# Substitutions in a nanobody modelled against holo-[acyl-carrier-protein] synthase

The target was holo-[acyl-carrier-protein] synthase from Eubacteriales, possibly a single domain of it. The site comprised charged, polar and hydrophobic side chains on helices and neighbouring loops. All structures and binding effects were computed with a model rather than measured.

Target sequence: MSELRGIGLDICGIARMAQQLDNTHFLQRILTKEEIAYLRSRGASAADTLAGLYAAKEAVVKALGCGIAFPLTEIAISHTAHGQPTAALSGEAALRYPGHLLLTITHDAGVAAASALYLE

Starting nanobody (VHH): DVQLQESGGGSVQAGGSLTLSCTASGLTHRYYDMGWYRQAPGKERELIATIGSDGSTWYKDSVQGRFIITRDNTGDNTKSTVTLQMNRLKPEDTAVYYCNTFDRRNFEMTWGQGTRVTVSS

Predicted structure:
């Protein structure tokens, strides 16, 4: 049986994040290679997508309560066939946090917002 | 604006140690990550160690156990000094090392000028 262990929420400004779309070091600091490829496929939605990915990862970090104990690239955001966002941990993060994550992402009013629940 | 002052570096024999230091000034809040990247000749710049204002750390596997990052912040959170102690250096650690800040609130990165480290066999 799963117990709720943590909750996280984060809000990320889209316009400010748009300034980072061509900043390779920034993107590599926060995104997996797969996420960067996804971002590049988004066309006019790239800034919204980047802000959503960042908000999602920060929400996960807050749900885990871990600060920067592992890089954000160990949190992989993907989507189901129906578009529902998912988060999976890898590397040291997966060893330290064996439970599972629920995630939601939304965009409105120039911001991306994400909420995460961590269950064990 | 964030400004970085780097020091340290140089040449050592394999097995030796070096210490890099970096002072960030112009910080406007307490949510800056600091750390080092390195770039070997012909290679891409890679992140090797980070430390948050709360003291939490991360290390790339290739330096885990050999490199130690520490951080000291001023009480008003306008300056931060990070130190990278590099032990048991190998020739493959030869690179230019760049101090970096990552502003978690404003999504800005600031880079130092780079400090050359050469490890000879």
């Amino acid at each position: 049986m799963s117990e709720l262990r943590g909750i996280g929420l984060d809000i990320c400004g889209i316009a400010r994040m748009a300034q980072q779309l061509d900043n390779t070091h920034f993107l590599q600091r926060i995104l997996t290679k797969e996420e960067i490829a996804y971002l590049r496929s988004r066309g006019a939605s790239a800034a919204d997508t980047l802000a959503g990915l960042y908000a999602a990862k920060e929400a996960v970090v807050k749900a885990l309560g871990c600060g920067i104990a592992f890089p954000l690239t160990e949190i992989a955001i993907s989507h189901t066939a129906h578009g529902q966002p998912t988060a999976a941990l890898s590397g040291e993060a997966a060893l330290r946090y064996p439970g599972h994550l629920l995630l939601t992402i939304t965009h409105d009013a120039g911001v991306a917002a994400a909420s995460a629940l961590y269950l064990e | 604006d964030v400004q970085l002052q780097e020091s340290g570096g140089g040449s050592v024999q394999a097995g030796g140690s070096l210490t890099l230091s970096c002072t960030a000034s112009g910080l406007t809040h307490r949510y800056y990550d600091m750390g080092w990247y390195r770039q070997a000749p012909g290679k891409e710049r890679e992140l090797i160690a980070t430390i948050g204002s709360d003291g939490s750390t991360w290390y790339k596997d290739s330096v885990q156990g050999r490199f130690i990052i520490t951080r000291d912040n001023t009480g008003d959170n306008t300056k931060s000094t990070v130190t990278l102690q590099m032990n048991r250096l190998k020739p493959e650690d030869t690179a230019v090392y760049y101090c970096n800040t990552f502003d978690r609130r404003n999504f800005e990165m600031t880079w130092g000028q780079g400090t050359r480290v050469t490890v000879s066999s």

Numbering is sequential along each chain, and all substitutions are in the binder. Each design was built on the current lead, initially the starting nanobody, and compared with it.

## 1. p.Trp58Met/p.Asn106Tyr

The predicted interface for p.Trp58Met/p.Asn106Tyr was far worse than that of the current lead. In CDR2, Trp58 had packed against target Phe70 and Pro71, while Asn106 in CDR3 had hydrogen-bonded to target Arg16. The variant could not be placed reliably. Losing the broad indole ring may have mattered, but the two effects were inseparable.

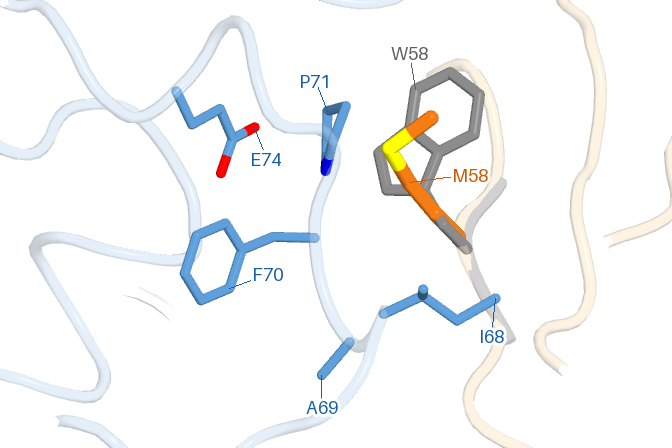
p.Trp58Met overlaid on the earlier pose near target Phe70 and Pro71, with the old side chain gray, the new one orange and target residues blue. Here and below, any dashes link polar atoms that lie close in one sampled model; the text counts only contacts that most of the models share.

## 2. p.Phe102Leu/p.Met109Glu

Versus the current lead, p.Phe102Leu/p.Met109Glu was predicted to be the weaker binder. Both original CDR3 residues had rested against target Phe26 and Arg29, with Met109 also reaching target His25. No dependable pose emerged. Removing a ring and adding a charge may each have disturbed this largely nonpolar packing.

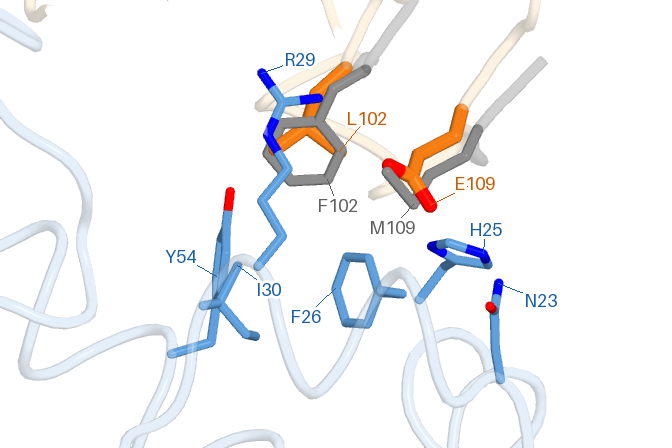
p.Phe102Leu/p.Met109Glu with target His25, Phe26 and Arg29.

## 3. p.Ser56Val/p.Thr57Trp

With p.Ser56Val/p.Thr57Trp, binding was expected to be poorer. In CDR2, Ser56 had hydrogen-bonded to the backbone of target Ile68, and Thr57 had only grazed target Ile68 and Ala69. The new pose was uncertain. Valine lacks serine's hydroxyl, although the bulky tryptophan could also have been responsible.

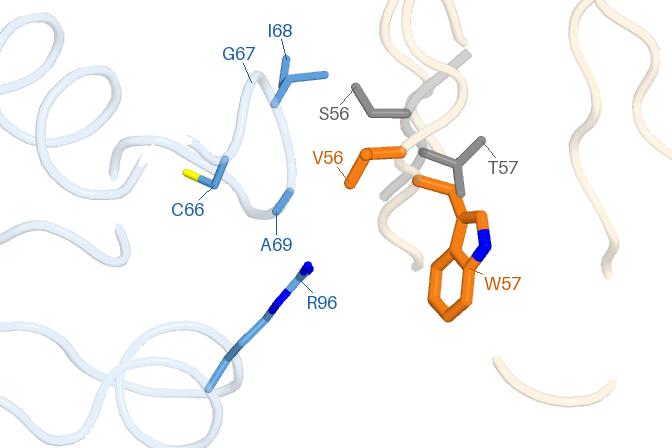
p.Ser56Val/p.Thr57Trp with target Gly67, Ile68 and Ala69.

## 4. p.Asp33Lys/p.Thr57Leu

The modelled interface for p.Asp33Lys/p.Thr57Leu was much poorer than the current lead's. Asp33 in CDR1 had formed a salt bridge with target Arg29 and packed against target Ile68, whereas Thr57 was peripheral. No reliable complex was obtained. Charge reversal beside the arginine was a plausible cause, though it was not tested alone.

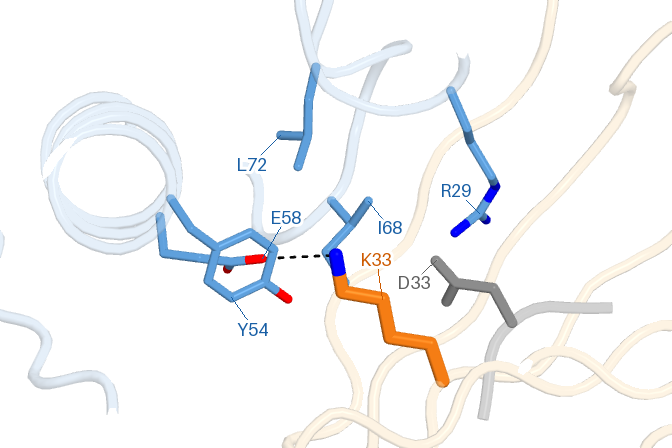
p.Asp33Lys with target Arg29 and Ile68.

## 5. p.Phe102Trp/p.Met109Val

Against the current lead, p.Phe102Trp/p.Met109Val was predicted to bind far more weakly. The original pair had covered target Phe26 and Arg29, and the variant had no well-defined position. A larger ring beside a shorter, branched side chain may have fitted this helix surface poorly.

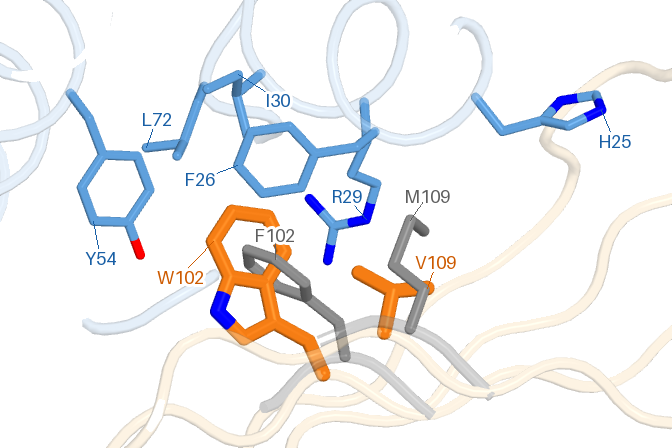
p.Phe102Trp/p.Met109Val overlaid on the earlier pose near target His25, Phe26 and Arg29.

## 6. p.Asp33Asn/p.Phe102Met

Introducing p.Asp33Asn/p.Phe102Met was expected to make binding much poorer. Both original residues had engaged target Arg29, Asp33 through charge and Phe102 through packing. The model could not dock the variant convincingly, perhaps because the arginine lost its counter-charge and its aromatic neighbour together.

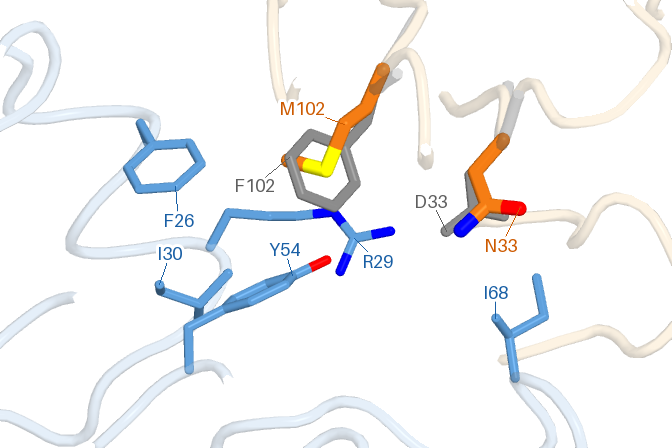
p.Asp33Asn/p.Phe102Met overlaid on the earlier pose near target Phe26, Arg29 and Ile68.

## 7. p.Phe102Trp/p.Phe107Trp

The computed interface for p.Phe102Trp/p.Phe107Trp fell far below that of the current lead. Phe107 in CDR3 had nestled among target Cys12, Arg16, Met17, Gln20, Phe26 and Tyr54, and Phe102 had shared target Phe26. No trustworthy pose resulted. Either enlarged ring may have exceeded the available space.

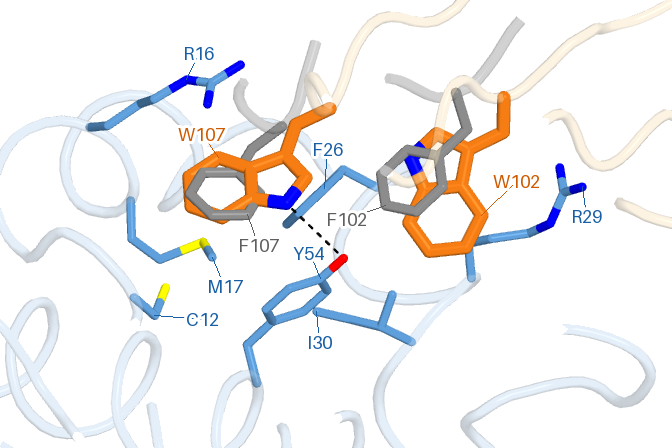
p.Phe102Trp/p.Phe107Trp with target Arg16, Met17, Phe26, Arg29 and Tyr54.

## 8. p.Thr57Ile

Versus the current lead, p.Thr57Ile was predicted to be the stronger binder. Like the threonine, Ile57 only brushed target Ala69, but binder Thr50 now packed against that alanine and binder Asp54 against target Ile68. The benefit therefore appeared indirect, possibly through better seating of CDR2 on the target loop. This design became the current lead.

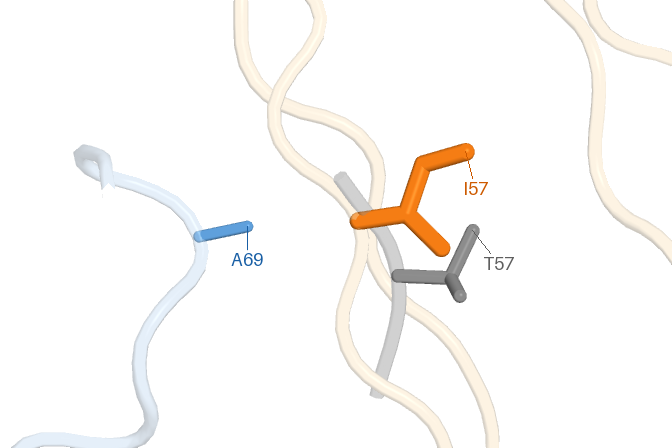
p.Thr57Ile with target Ala69.

## 9. p.Phe107Leu

With p.Phe107Leu, binding was expected to be far poorer. Phe107 had packed against target Arg16, Met17, Gln20, Phe26 and Tyr54, whereas the leucine variant lacked a reliable pose. Hydrophobicity alone seemed insufficient, suggesting that this pocket suited the size and flatness of a phenyl ring.

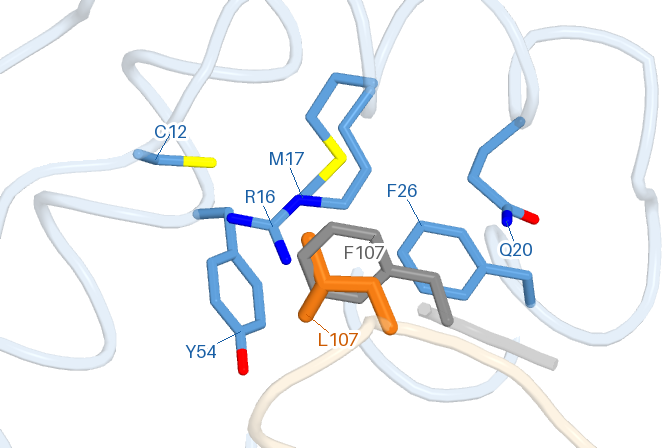
p.Phe107Leu with target Arg16, Met17, Gln20, Phe26 and Tyr54.

## 10. p.Phe102Asn

The predicted interface for p.Phe102Asn was much worse than the current lead's. The ring had lain against target Phe26 and Arg29, and without it the binder's placement was unresolved. A small polar amide probably could not replace that packing surface.

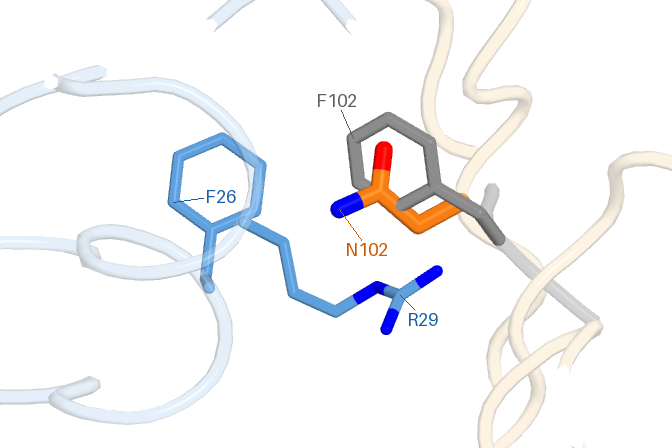
p.Phe102Asn with target Phe26 and Arg29.

## 11. p.Met109Leu

Relative to the current lead, p.Met109Leu was predicted to be about as good a binder. Met109 had packed only against target His25 in this lead. Leu109 also reached target Phe26 and Arg29, and binder Arg104 gained a hydrogen bond to the backbone of target Ile68. The added contacts brought no evident advantage, and the substitution was not kept.

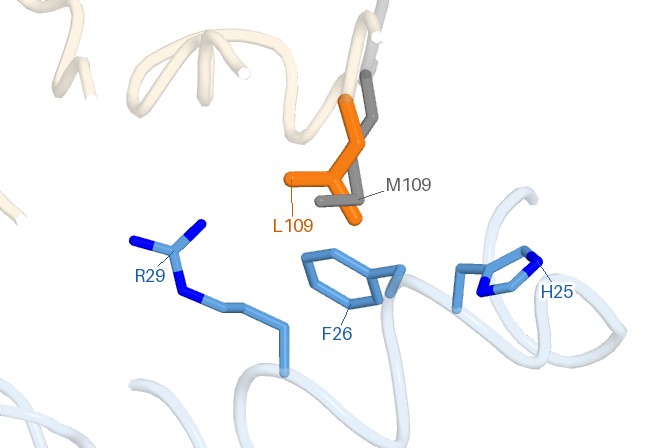
p.Met109Leu with target His25, Phe26 and Arg29.

## 12. p.Phe107Gly

Introducing p.Phe107Gly was expected to weaken binding greatly. Glycine removed the side chain that had sat among target Arg16, Met17, Gln20, Phe26 and Tyr54, and no stable placement was found. An empty pocket and a more flexible CDR3 were both plausible causes.

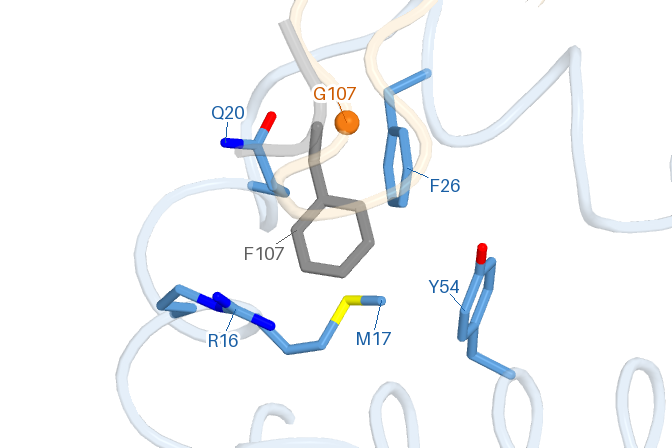
p.Phe107Gly overlaid on the earlier pose near target Met17, Phe26 and Tyr54.

## 13. p.Arg30Asp/p.Asn100Asp

The modelled interface for p.Arg30Asp/p.Asn100Asp was better than that of the current lead. In CDR3, Asn100 had scarcely reached target Arg29, whereas the similarly sized Asp100 formed a salt bridge with it. Binder position 30, in CDR1, made no persistent contact before or after. The salt bridge offered the simplest explanation, but neither substitution was isolated. Both were carried forward.

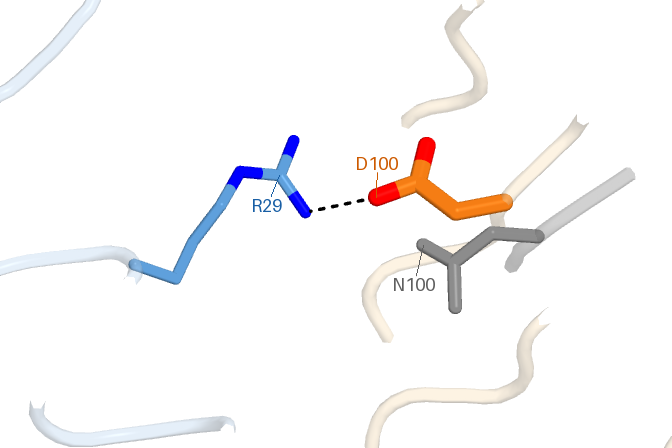
p.Asn100Asp with target Arg29.

## 14. p.Phe102Tyr

Versus the current lead, p.Phe102Tyr was predicted to be a much weaker binder. Tyr102 retained the packing on target Phe26, reached target Ile30 and hydrogen-bonded to target Tyr54. However, the pose shifted. Binder Asp100 gained packing on target Arg29, but binder Thr50 and Asp54 lost their hold on target Ala69 and Ile68. Accommodating the hydroxyl apparently cost more than its new bond supplied.

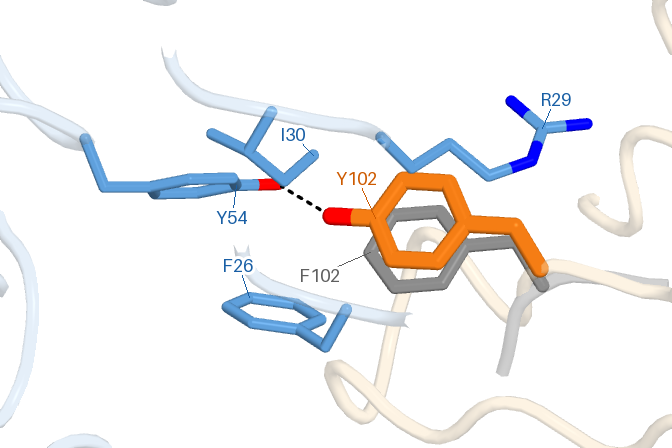
p.Phe102Tyr with target Phe26, Arg29, Ile30 and Tyr54.

## 15. p.Asp54Ser

With p.Asp54Ser, binding was expected to be far poorer. Asp54 in CDR2 had packed against target Ile68 and hydrogen-bonded to its backbone, while the shorter serine made no lasting contact. Binder Thr50 lost its packing on target Ala69, and binder Ser56 its bonds to the backbone of target Ile68 and Ala69. New contacts from binder Leu47 to target Pro71 and binder Asn106 to target Arg16 did not compensate. The aspartate thus seemed to secure its CDR2 neighbours.

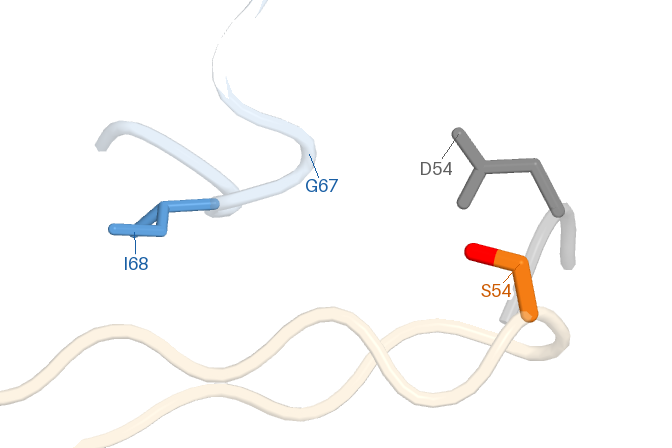
p.Asp54Ser with target Gly67 and Ile68.

## 16. p.Ile51Trp/p.Met109Leu

The computed interface for p.Ile51Trp/p.Met109Leu improved on the current lead's. In CDR2, Ile51 had grazed target Ala69, whereas Trp51 made no consistent contact. Leu109 kept the methionine's packing on target Arg29 but not on target His25. These contacts did not explain the gain. The comparable prediction in design 11 hinted at a role for Trp51, although that lead differed. Both substitutions were retained.

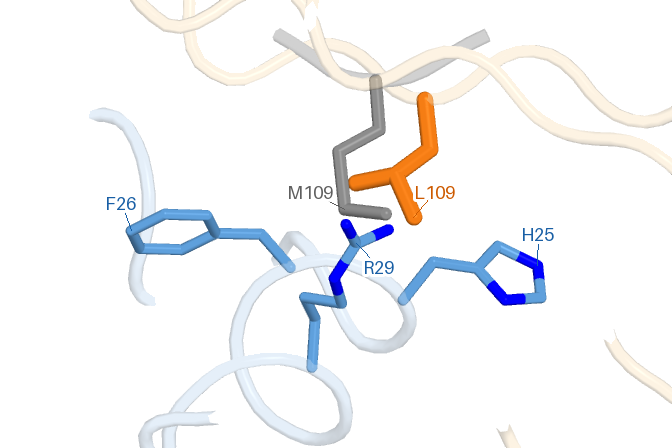
p.Met109Leu with target His25, Phe26 and Arg29.

## 17. p.Asp33Tyr/p.Arg105Tyr

Against the current lead, p.Asp33Tyr/p.Arg105Tyr was predicted to bind much more weakly. Asp33 now lay only loosely against target Arg29 and Ile68, whereas Tyr33 packed on target Ile68 and Leu72. In CDR3, Tyr105 lost the backbone hydrogen bond from position 105 to target Arg16. Binder Phe102 and Phe107 gained contacts, but binder Thr50 and Asp54 disengaged from target Ala69 and Ile68. Tyr33 may have displaced CDR2, though its effect was not isolated.

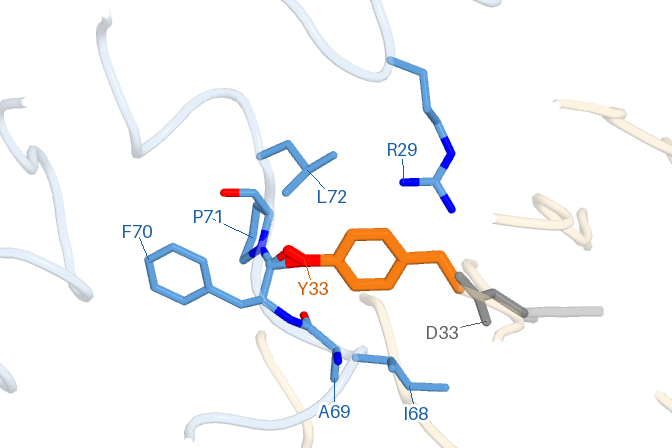
p.Asp33Tyr with target Arg29, Ile68 and Leu72.

## 18. p.Asp54Gly/p.Asn106Ile

Introducing p.Asp54Gly/p.Asn106Ile was expected to make binding far poorer. Gly54 lost the aspartate's hydrogen bond and packing with target Ile68, while position 106 exchanged a marginal contact with target Gln20 for one with target Arg16. Despite some new packing elsewhere, binder Thr50, Ser56 and Phe102 lost contacts with target Ala69, Ile68 and Arg29, respectively. The resemblance to design 15 implicated removal of the aspartate.

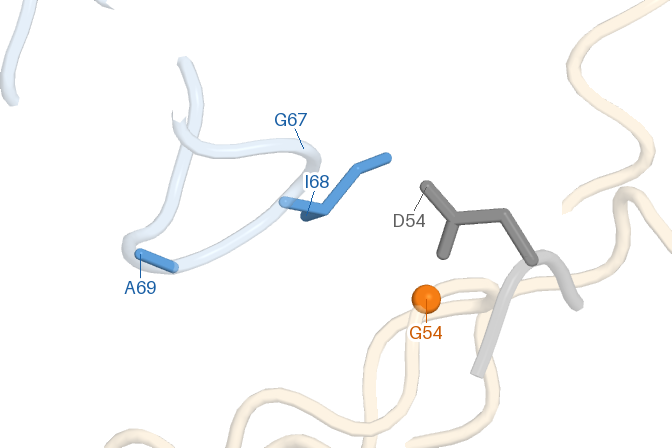
p.Asp54Gly with target Gly67, Ile68 and Ala69.

## Final design

Design 16 was the best overall, carrying p.Arg30Asp/p.Ile51Trp/p.Thr57Ile/p.Asn100Asp/p.Met109Leu. It was predicted to bind far better than the starting nanobody, with moderate confidence in the modelled interface.

Final sequence: DVQLQESGGGSVQAGGSLTLSCTASGLTHDYYDMGWYRQAPGKERELIATWGSDGSIWYKDSVQGRFIITRDNTGDNTKSTVTLQMNRLKPEDTAVYYCDTFDRRNFELTWGQGTRVTVSS

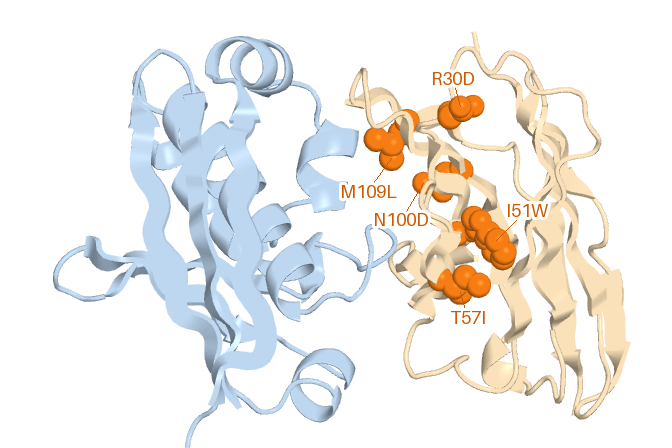
The final complex, with the target pale blue, the binder pale orange and side chains differing from the start as orange spheres.

## What the predictions favor

On the target's helices, the predictions favored phenylalanine at binder positions 102 and 107, the first against target Phe26 and Arg29, the second among target Arg16, Met17, Gln20 and Phe26. Every design replacing either ring fared worse. Position 109 accepted methionine or leucine.

Complementary charges accompanied this packing. Binder Asp100, Arg104 and framework Glu44 paired with target Arg29, Glu58 and Lys33, respectively, and framework Tyr37 hydrogen-bonded to target Arg29. Binder Asp61 remained near the like-charged target Glu92, but was never varied.

On the target loop from Gly67 to Pro71, the predictions favored short polar side chains, binder Asp54 and Ser56, bonding to the backbone. Binder Thr50 and the aromatic Trp58 supplied packing, and isoleucine at position 57 appeared to help indirectly.

The predictions argued against resizing or adding polarity to the phenylalanines, shortening binder Asp54 and, less certainly, replacing binder Asp33, Ser56 or Trp58, which were changed only alongside other residues. Above all, they disfavored gaining local contacts at the expense of CDR2's hold on target Ile68 and Ala69.